The target is an HPt domain-containing protein from Fulvivirga.

Target sequence: MKQYTDLTYLQELTDNDEELIIQSLKRYFNSSSSQLQSLLKSTDEQDWEGIHNSAHSLFATTQIVGITDLAKALKDIQLLAREKRDFDQIEQDVKQANEIINHSYQEIQAHLDKLQNSQ

Starting minibinder sequence: EEEEEEEEEEEEEEEEEEEKIEKAAVFVIWLVENYKEQNDDEEAIKDFLRRILRKVLRRLAKDSEDPEEVAEKLEELILKEMEEEEEEEQ

Computed backbone of the complex, before any changes:
Amino acid sequence: MKQYTDLTYLQELTDNDEELIIQSLKRYFNSSSSQLQSLLKSTDEQDWEGIHNSAHSLFATTQIVGITDLAKALKDIQLLAREKRDFDQIEQDVKQANEIINHSYQEIQAHLDKLQNSQ
Amino acid sequence: EEEEEEEEEEEEEEEEEEEKIEKAAVFVIWLVENYKEQNDDEEAIKDFLRRILRKVLRRLAKDSEDPEEVAEKLEELILKEMEEEEEEEQ
Repeated sequence: MKQYTDLTYLQELTDNDEELIIQSLKRYFNSSSSQLQSLLKSTDEQDWEGIHNSAHSLFATTQIVGITDLAKALKDIQLLAREKRDFDQIEQDVKQANEIINHSYQEIQAHLDKLQNSQ
Repeated sequence: EEEEEEEEEEEEEEEEEEEKIEKAAVFVIWLVENYKEQNDDEEAIKDFLRRILRKVLRRLAKDSEDPEEVAEKLEELILKEMEEEEEEEQ
């Protein structure tokens, strides 16, 4: 059982306010999906600026829900895209990000189910 | 050469601090935008923003030698991101 997400950051910042946590998790779905699609498209087009900007946005988004396993990959993507080098490494890191982020959605949904079903 | 290693470590620590500030700015914006979707009262929105900012700044400032600089950077990032979102929606 792999779990990539960690809600500690959200719990500490909200003082365990379940409504705020629920809102943040729903925002994660929308933001990460849009940012991941932008990263994938920019990588396919070899758009260095788009790769950098999408990875930068994804870094903040994923760290809010505690996906620390992506921190280094997303930082490396940003650096390599800014320097316009090592595209094959970028492709490998983007593939990793895609896999982990998609896996995170079932974790996020499970968190939401628990919080919303406690009514 | 030892000085070069110290300078590289200091630059990495500054980049990590900026990343923490950026994450906090995104988080604040997420919560404020969600709050605004349900509340039109500007005074309530300001009170909500003030509460979230206090929590975030307290955590960011614990390890900072210059809490006012951290607060200024956070405010700047939040305002910049909010301007970009307003332009998108209009």

Every structure and every effect on binding described here is a computed prediction, not a measurement.

Problem: Binder K20 has no stable contact with the target, while R59, on the binder's second helix, rests against target E12 and L13. What do the swaps K20E and R59F do together?

Solution: The predicted effect is positive, and this design becomes the parent sequence. F59 keeps the arginine's partners and adds target Y9, which E20 only grazes. Binder L31 also meets target Q23. An aromatic ring plausibly suits the greasy surface of Y9 and L13, though neither swap is tested alone.

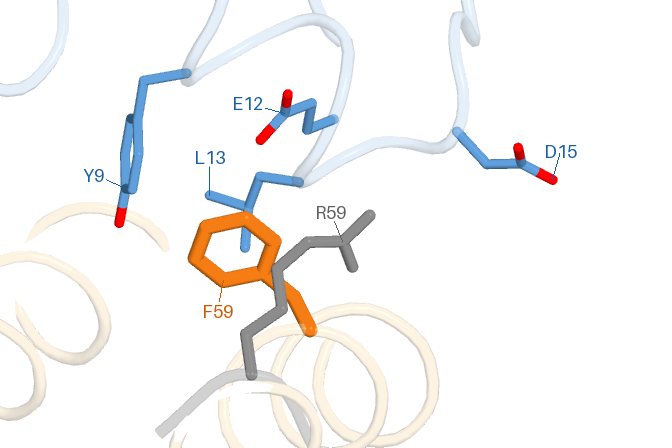
R59F beside target Y9, E12, L13 and D15, with the old side chain gray, the new one orange and target residues blue. Here and below, any dashes link polar atoms that lie close in one sampled model; only those that persist from model to model count as bonds in the text.

Problem: Binder F27 lies against target L10, L13 and T14, and binder F48 and I52 both touch target L20. What follows from F27A, F48V and I52H?

Solution: The predicted effect is strongly negative, so the parent sequence stays. A27 touches only target I64, V48 loses contact, and H52 turns to target T14. Stripping nonpolar cover from the target's leucines is the likely cost, but it cannot be assigned to one swap.

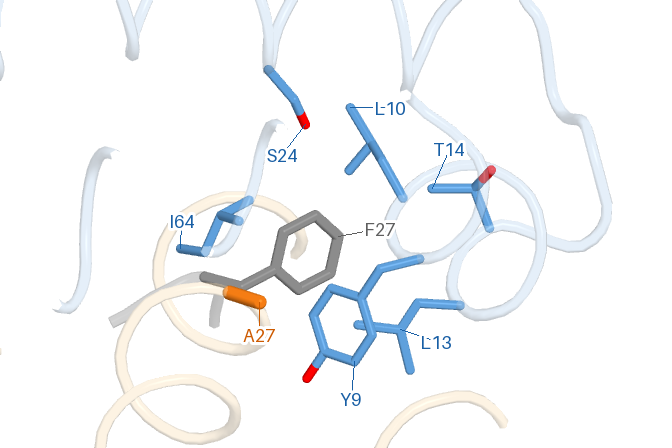
F27A with target Y9, L10, L13, T14, S24 and I64.

Problem: How does F27H alone fare, putting a smaller, polar ring where the binder meets target L10, L13 and T14?

Solution: The predicted effect is neutral, and the swap is not kept. H27 hydrogen-bonds to target Y9 and S24 and sits against Y9, L10 and I64. In this pose, the new polar bonds may offset the lost contact with L13 and T14.

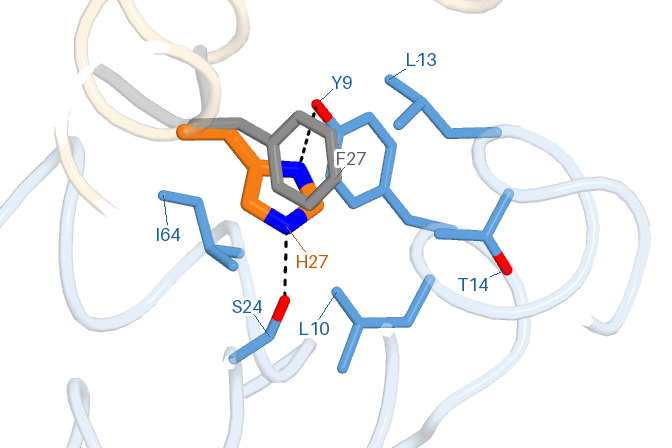
F27H among target Y9, L10, L13, T14, S24 and I64.

Problem: Binder K23 lies along target Y9, Q63 and I64, binder V26 against A60 and I64, and binder I52 against L20. What comes of K23S, V26W and I52V?

Solution: The prediction hardly moves, and the parent sequence stands. S23 loses touch with the target, W26 holds only A60, and V52 still reaches L20. The tryptophan's bulk might make up for the shorter side chains, but the contacts do not explain why the losses cost so little.

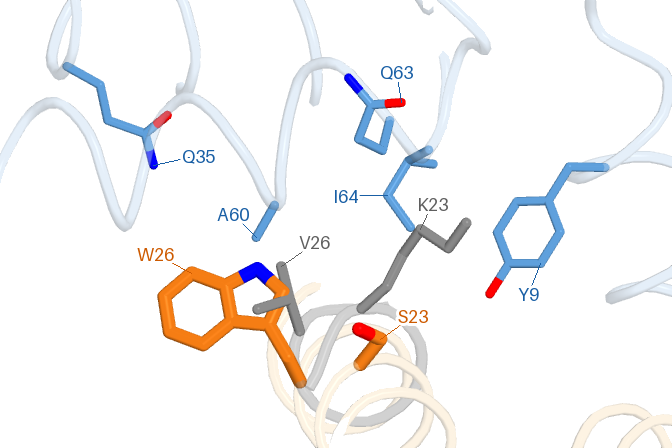
V26W and K23S near target Y9, Q35, A60, Q63 and I64.

Problem: Binder F48 leans on target L20. What happens when F48Y adds a hydroxyl to its ring?

Solution: This swap has a positive predicted effect and enters the parent sequence. Y48 only brushes L20 in this model, so the contacts offer no explanation. Perhaps a polar tip suits a partly exposed position.

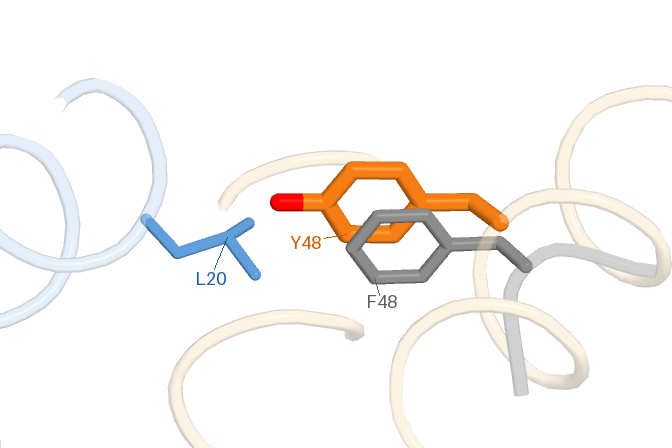
F48Y next to target L20.

Problem: On the binder's first helix, E33 grazes target R27 and E37 forms a salt bridge with it. What is the effect of E33Q with E37R?

Solution: No real change is predicted, and neither swap is retained. Q33 hydrogen-bonds to target R27, while R37 has no lasting contact. The new bond may replace the salt bridge, or these exposed charges may contribute little.

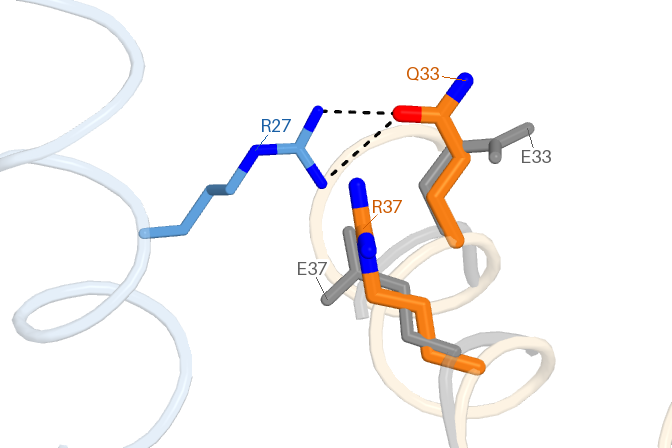
E37R and E33Q with target R27.

Problem: Binder E19 lies against target F59 and pairs with target K75. Binder E33 and Y48 lightly touch target R27 and L20, respectively. How does a design with E19P, E33D and Y48R compare?

Solution: Its predicted effect is negative, and the parent sequence is unchanged. R48 gains a salt bridge with the target's own E19 and a hydrogen bond to target Q23, and rests on L20. However, P19 and D33 make no stable contacts, and binder K23 and V26 both leave target I64. Proline may disturb the first helix as well as removing a charge pair, although it is not tested separately.

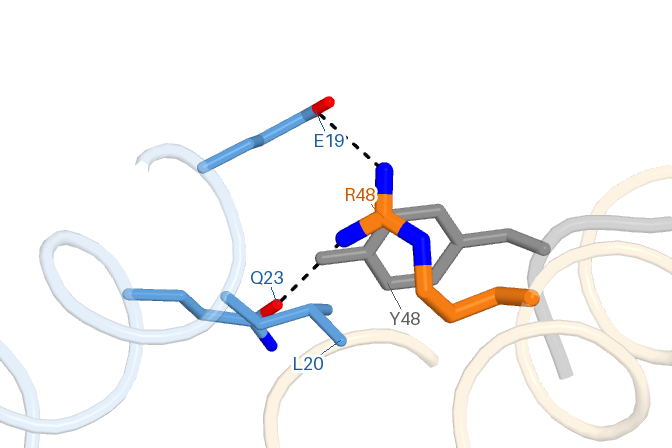
Y48R with target E19, L20 and Q23.

Problem: The parent sequence now carries Y48, and its F27 still covers target L10, L13 and T14. What does F27H do in this background?

Solution: Here the predicted effect is negative, so F27 stays. H27 hydrogen-bonds to target S24 and touches I64, but lacks the Y9 and L10 contacts it made earlier. Histidine seems to match phenylalanine only when it finds enough compensating contacts. Why a swap at position 48 should alter this is unclear.

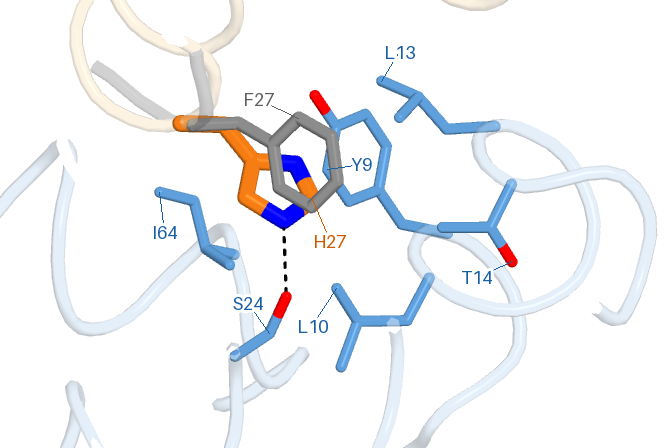
F27H with target Y9, L10, L13, T14, S24 and I64.

Problem: Binder K23 runs along target Y9, Q63 and I64, and binder V56 sits against target L13. What results from K23L and V56Y?

Solution: The pair has a strongly negative predicted effect and is dropped. L23 touches target A60 and Q63, giving up Y9 and I64. Y56 still meets L13, but binder I52 and K55 lose their packing against target L20 and T14. The tyrosine may push the second helix away, though either swap could contribute.

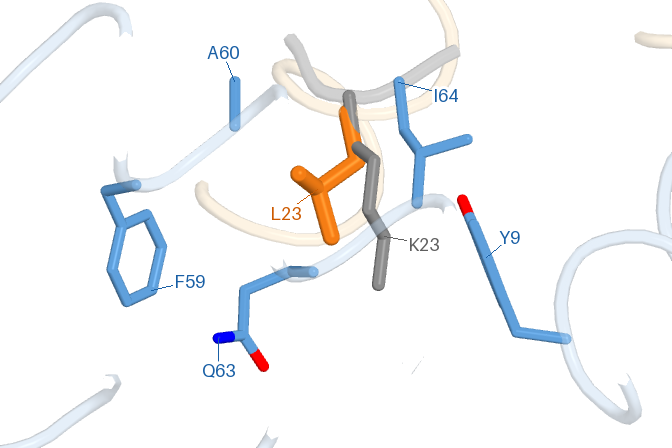
K23L near target Y9, F59, A60, Q63 and I64.

Problem: What does V56Y do by itself, replacing the binder valine that touches target L13?

Solution: Again the predicted effect is strongly negative, and V56 remains. The model cannot place this binder with confidence, so there are no contacts to interpret. This swap alone is enough to cause a large drop, which suggests there is little room for a ring here.

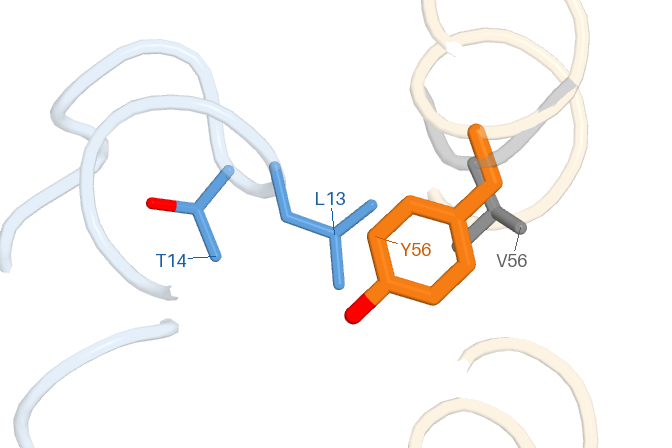
V56Y with target L13 and T14.

Problem: Binder E20 makes only a glancing contact with target Y9. How does E20I fare?

Solution: The swap is set aside, with a strongly negative predicted effect. I20 has no stable target contact, and binder E19 and K23 lose their packing on target F59 and I64. The binder seems to shift, but the slight original contact does not explain so large an effect.

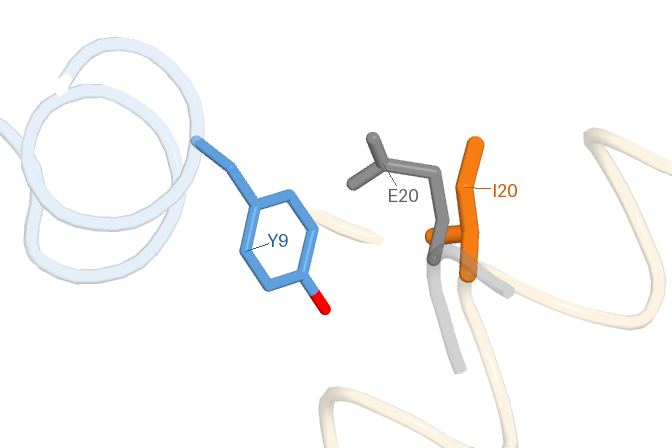
E20I near target Y9, with the old binder overlaid on the new pose.

Problem: Binder E19 engages target F59 and K75, binder K23 lies along Y9, Q63 and I64, and binder A24 skims Y9. What do E19T, K23F and A24Y do?

Solution: Together they have a strongly negative predicted effect, and none is kept. T19 holds target F59 but loses the salt bridge, and F23 keeps the lysine's partners. Y24 reaches target L13, while binder V56 loses L13 and binder I52 loses L20. The new tyrosine may crowd out the second helix, though the other swaps could also matter.

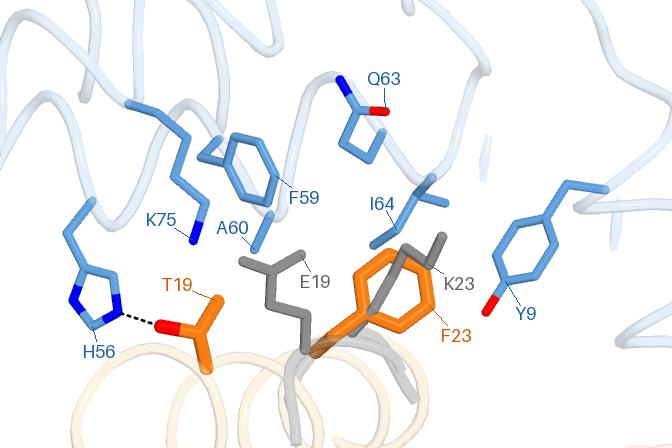
K23F and E19T with target Y9, H56, F59, A60, Q63, I64 and K75.

Problem: Binder N34 hydrogen-bonds to the backbone of target Q23 and to target R27, and binder A24 just reaches target Y9. What follows from A24Y with N34Y?

Solution: The predicted effect is strongly negative, leaving the parent sequence in place. Y34 rests on Q23 without the asparagine's hydrogen bonds. Y24 again meets target L13, and binder K23 and V26 lose contacts. Both designs containing A24Y fare poorly, which hints at crowding without isolating it.

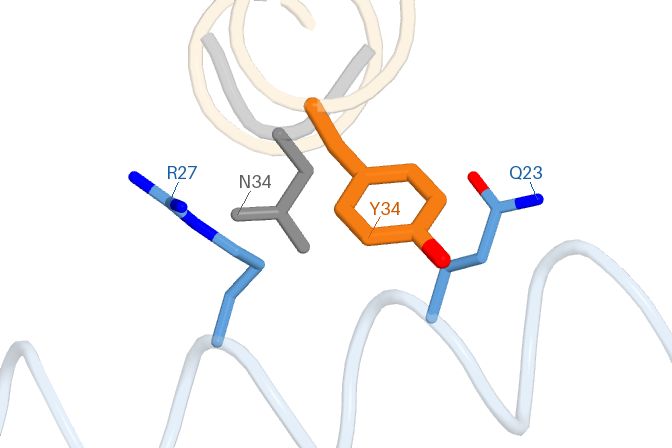
N34Y beside target Q23 and R27.

Problem: Binder W30 spreads over target S24, R27, Y28, S31, T61 and I64 and hydrogen-bonds to S31. Binder E5 and E42 have no stable target contacts. What comes of E5D, W30G and E42P?

Solution: The predicted effect is positive, and all three swaps join the parent sequence. G30 only grazes target R27, and D5 and P42 stay clear of the target. Binder L31 now meets target S24, and binder E33 takes over the salt bridge to R27 from E37. Removing the bulky ring may let the first helix settle better, or the other swaps may help the binder's fold.

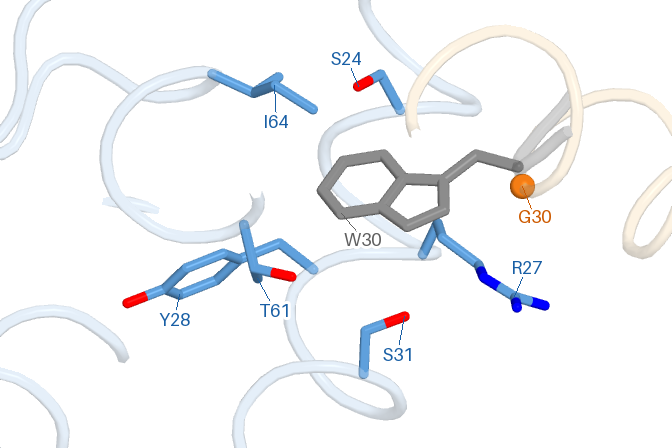
W30G with target S24, R27, Y28, S31, T61 and I64.

Problem: Binder F27 now touches target L10, L13, T14 and S24, while binder R58 has no lasting partner on the target. How do F27H and R58K fare?

Solution: The outcome is a strongly negative predicted effect, so both are discarded. H27 hydrogen-bonds to S24 and touches target I64 but leaves the leucines. K58 gains a salt bridge with target D15, while binder E19, E22 and V26 lose packing contacts. As before, histidine without Y9 and L10 seems a poor substitute, though R58K may share the cost.

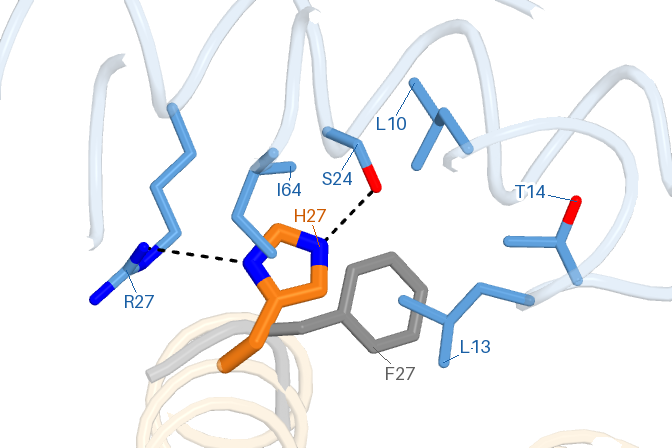
F27H with target L10, L13, T14, S24, R27 and I64.

Problem: Binder F27 and V56 both touch target L13, with F27 also covering L10, T14 and S24. Binder Q38 makes no stable contact. What do F27H, Q38R and V56A do?

Solution: Their predicted effect is strongly negative, and the parent sequence holds. No reliable binding arrangement emerges. Reducing the nonpolar cover on L13 from both helices is a plausible cause, but the swaps cannot be separated.

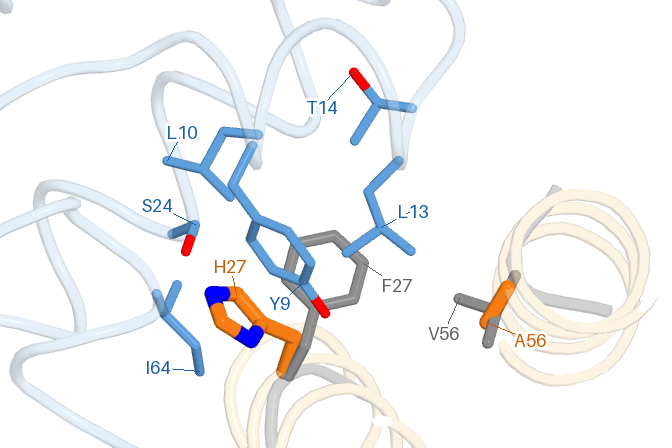
F27H and V56A with target Y9, L10, L13, T14, S24 and I64, the variant overlaid on the earlier design's pose.

Problem: Binder V56 sits against target L13. What happens with V56W?

Solution: For tryptophan the predicted effect is strongly negative, and valine is kept. W56 still touches L13, and binder E20 gains a hydrogen bond to target Y9, so lost contacts do not explain the result. Together with V56Y, it suggests that large rings fit poorly here.

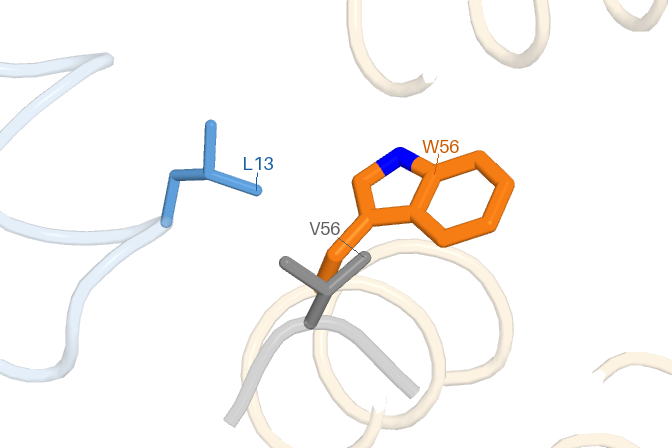
V56W against target L13.

The best design carries E5D, K20E, W30G, E42P, F48Y and R59F. It is predicted to be far better than the starting binder, and its interface is modelled with confidence.

Final sequence: EEEEDEEEEEEEEEEEEEEEIEKAAVFVIGLVENYKEQNDDPEAIKDYLRRILRKVLRFLAKDSEDPEEVAEKLEELILKEMEEEEEEEQ

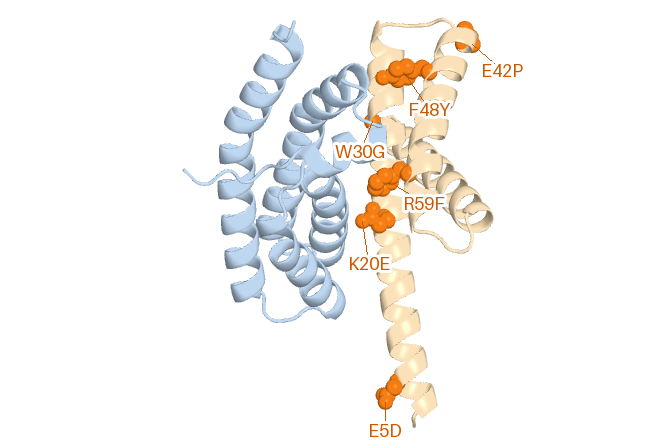
The final complex, with the target pale blue, the binder pale orange and side chains that differ from the start as orange spheres.

The predictions favor well-fitted nonpolar cover for target Y9, L10, L13 and L20. On the binder, that means phenylalanine at 27, a compact valine at 56, and probably phenylalanine at 59. Binder L31, I52 and Y48 surround target L20, with tyrosine preferred to phenylalanine at 48. Binder K23 and V26 cover target I64, although one design replaces both with little predicted change.

Polar contacts border this core in the favored model. Binder E19 pairs with target K75, binder E22 with target H56, binder E33 with target R27, binder N34 with the backbone of target Q23, and binder R51 and K55 with target D17. Their individual worth is not established. Glutamate is favored over isoleucine at binder position 20, and position 30 can do without a large side chain.

The predictions argue against large rings at binder position 56 and histidine at 27. Less certainly, since these swaps come only in combinations, they disfavor proline at 19, tyrosine at 24 or 34, and alanine at 27.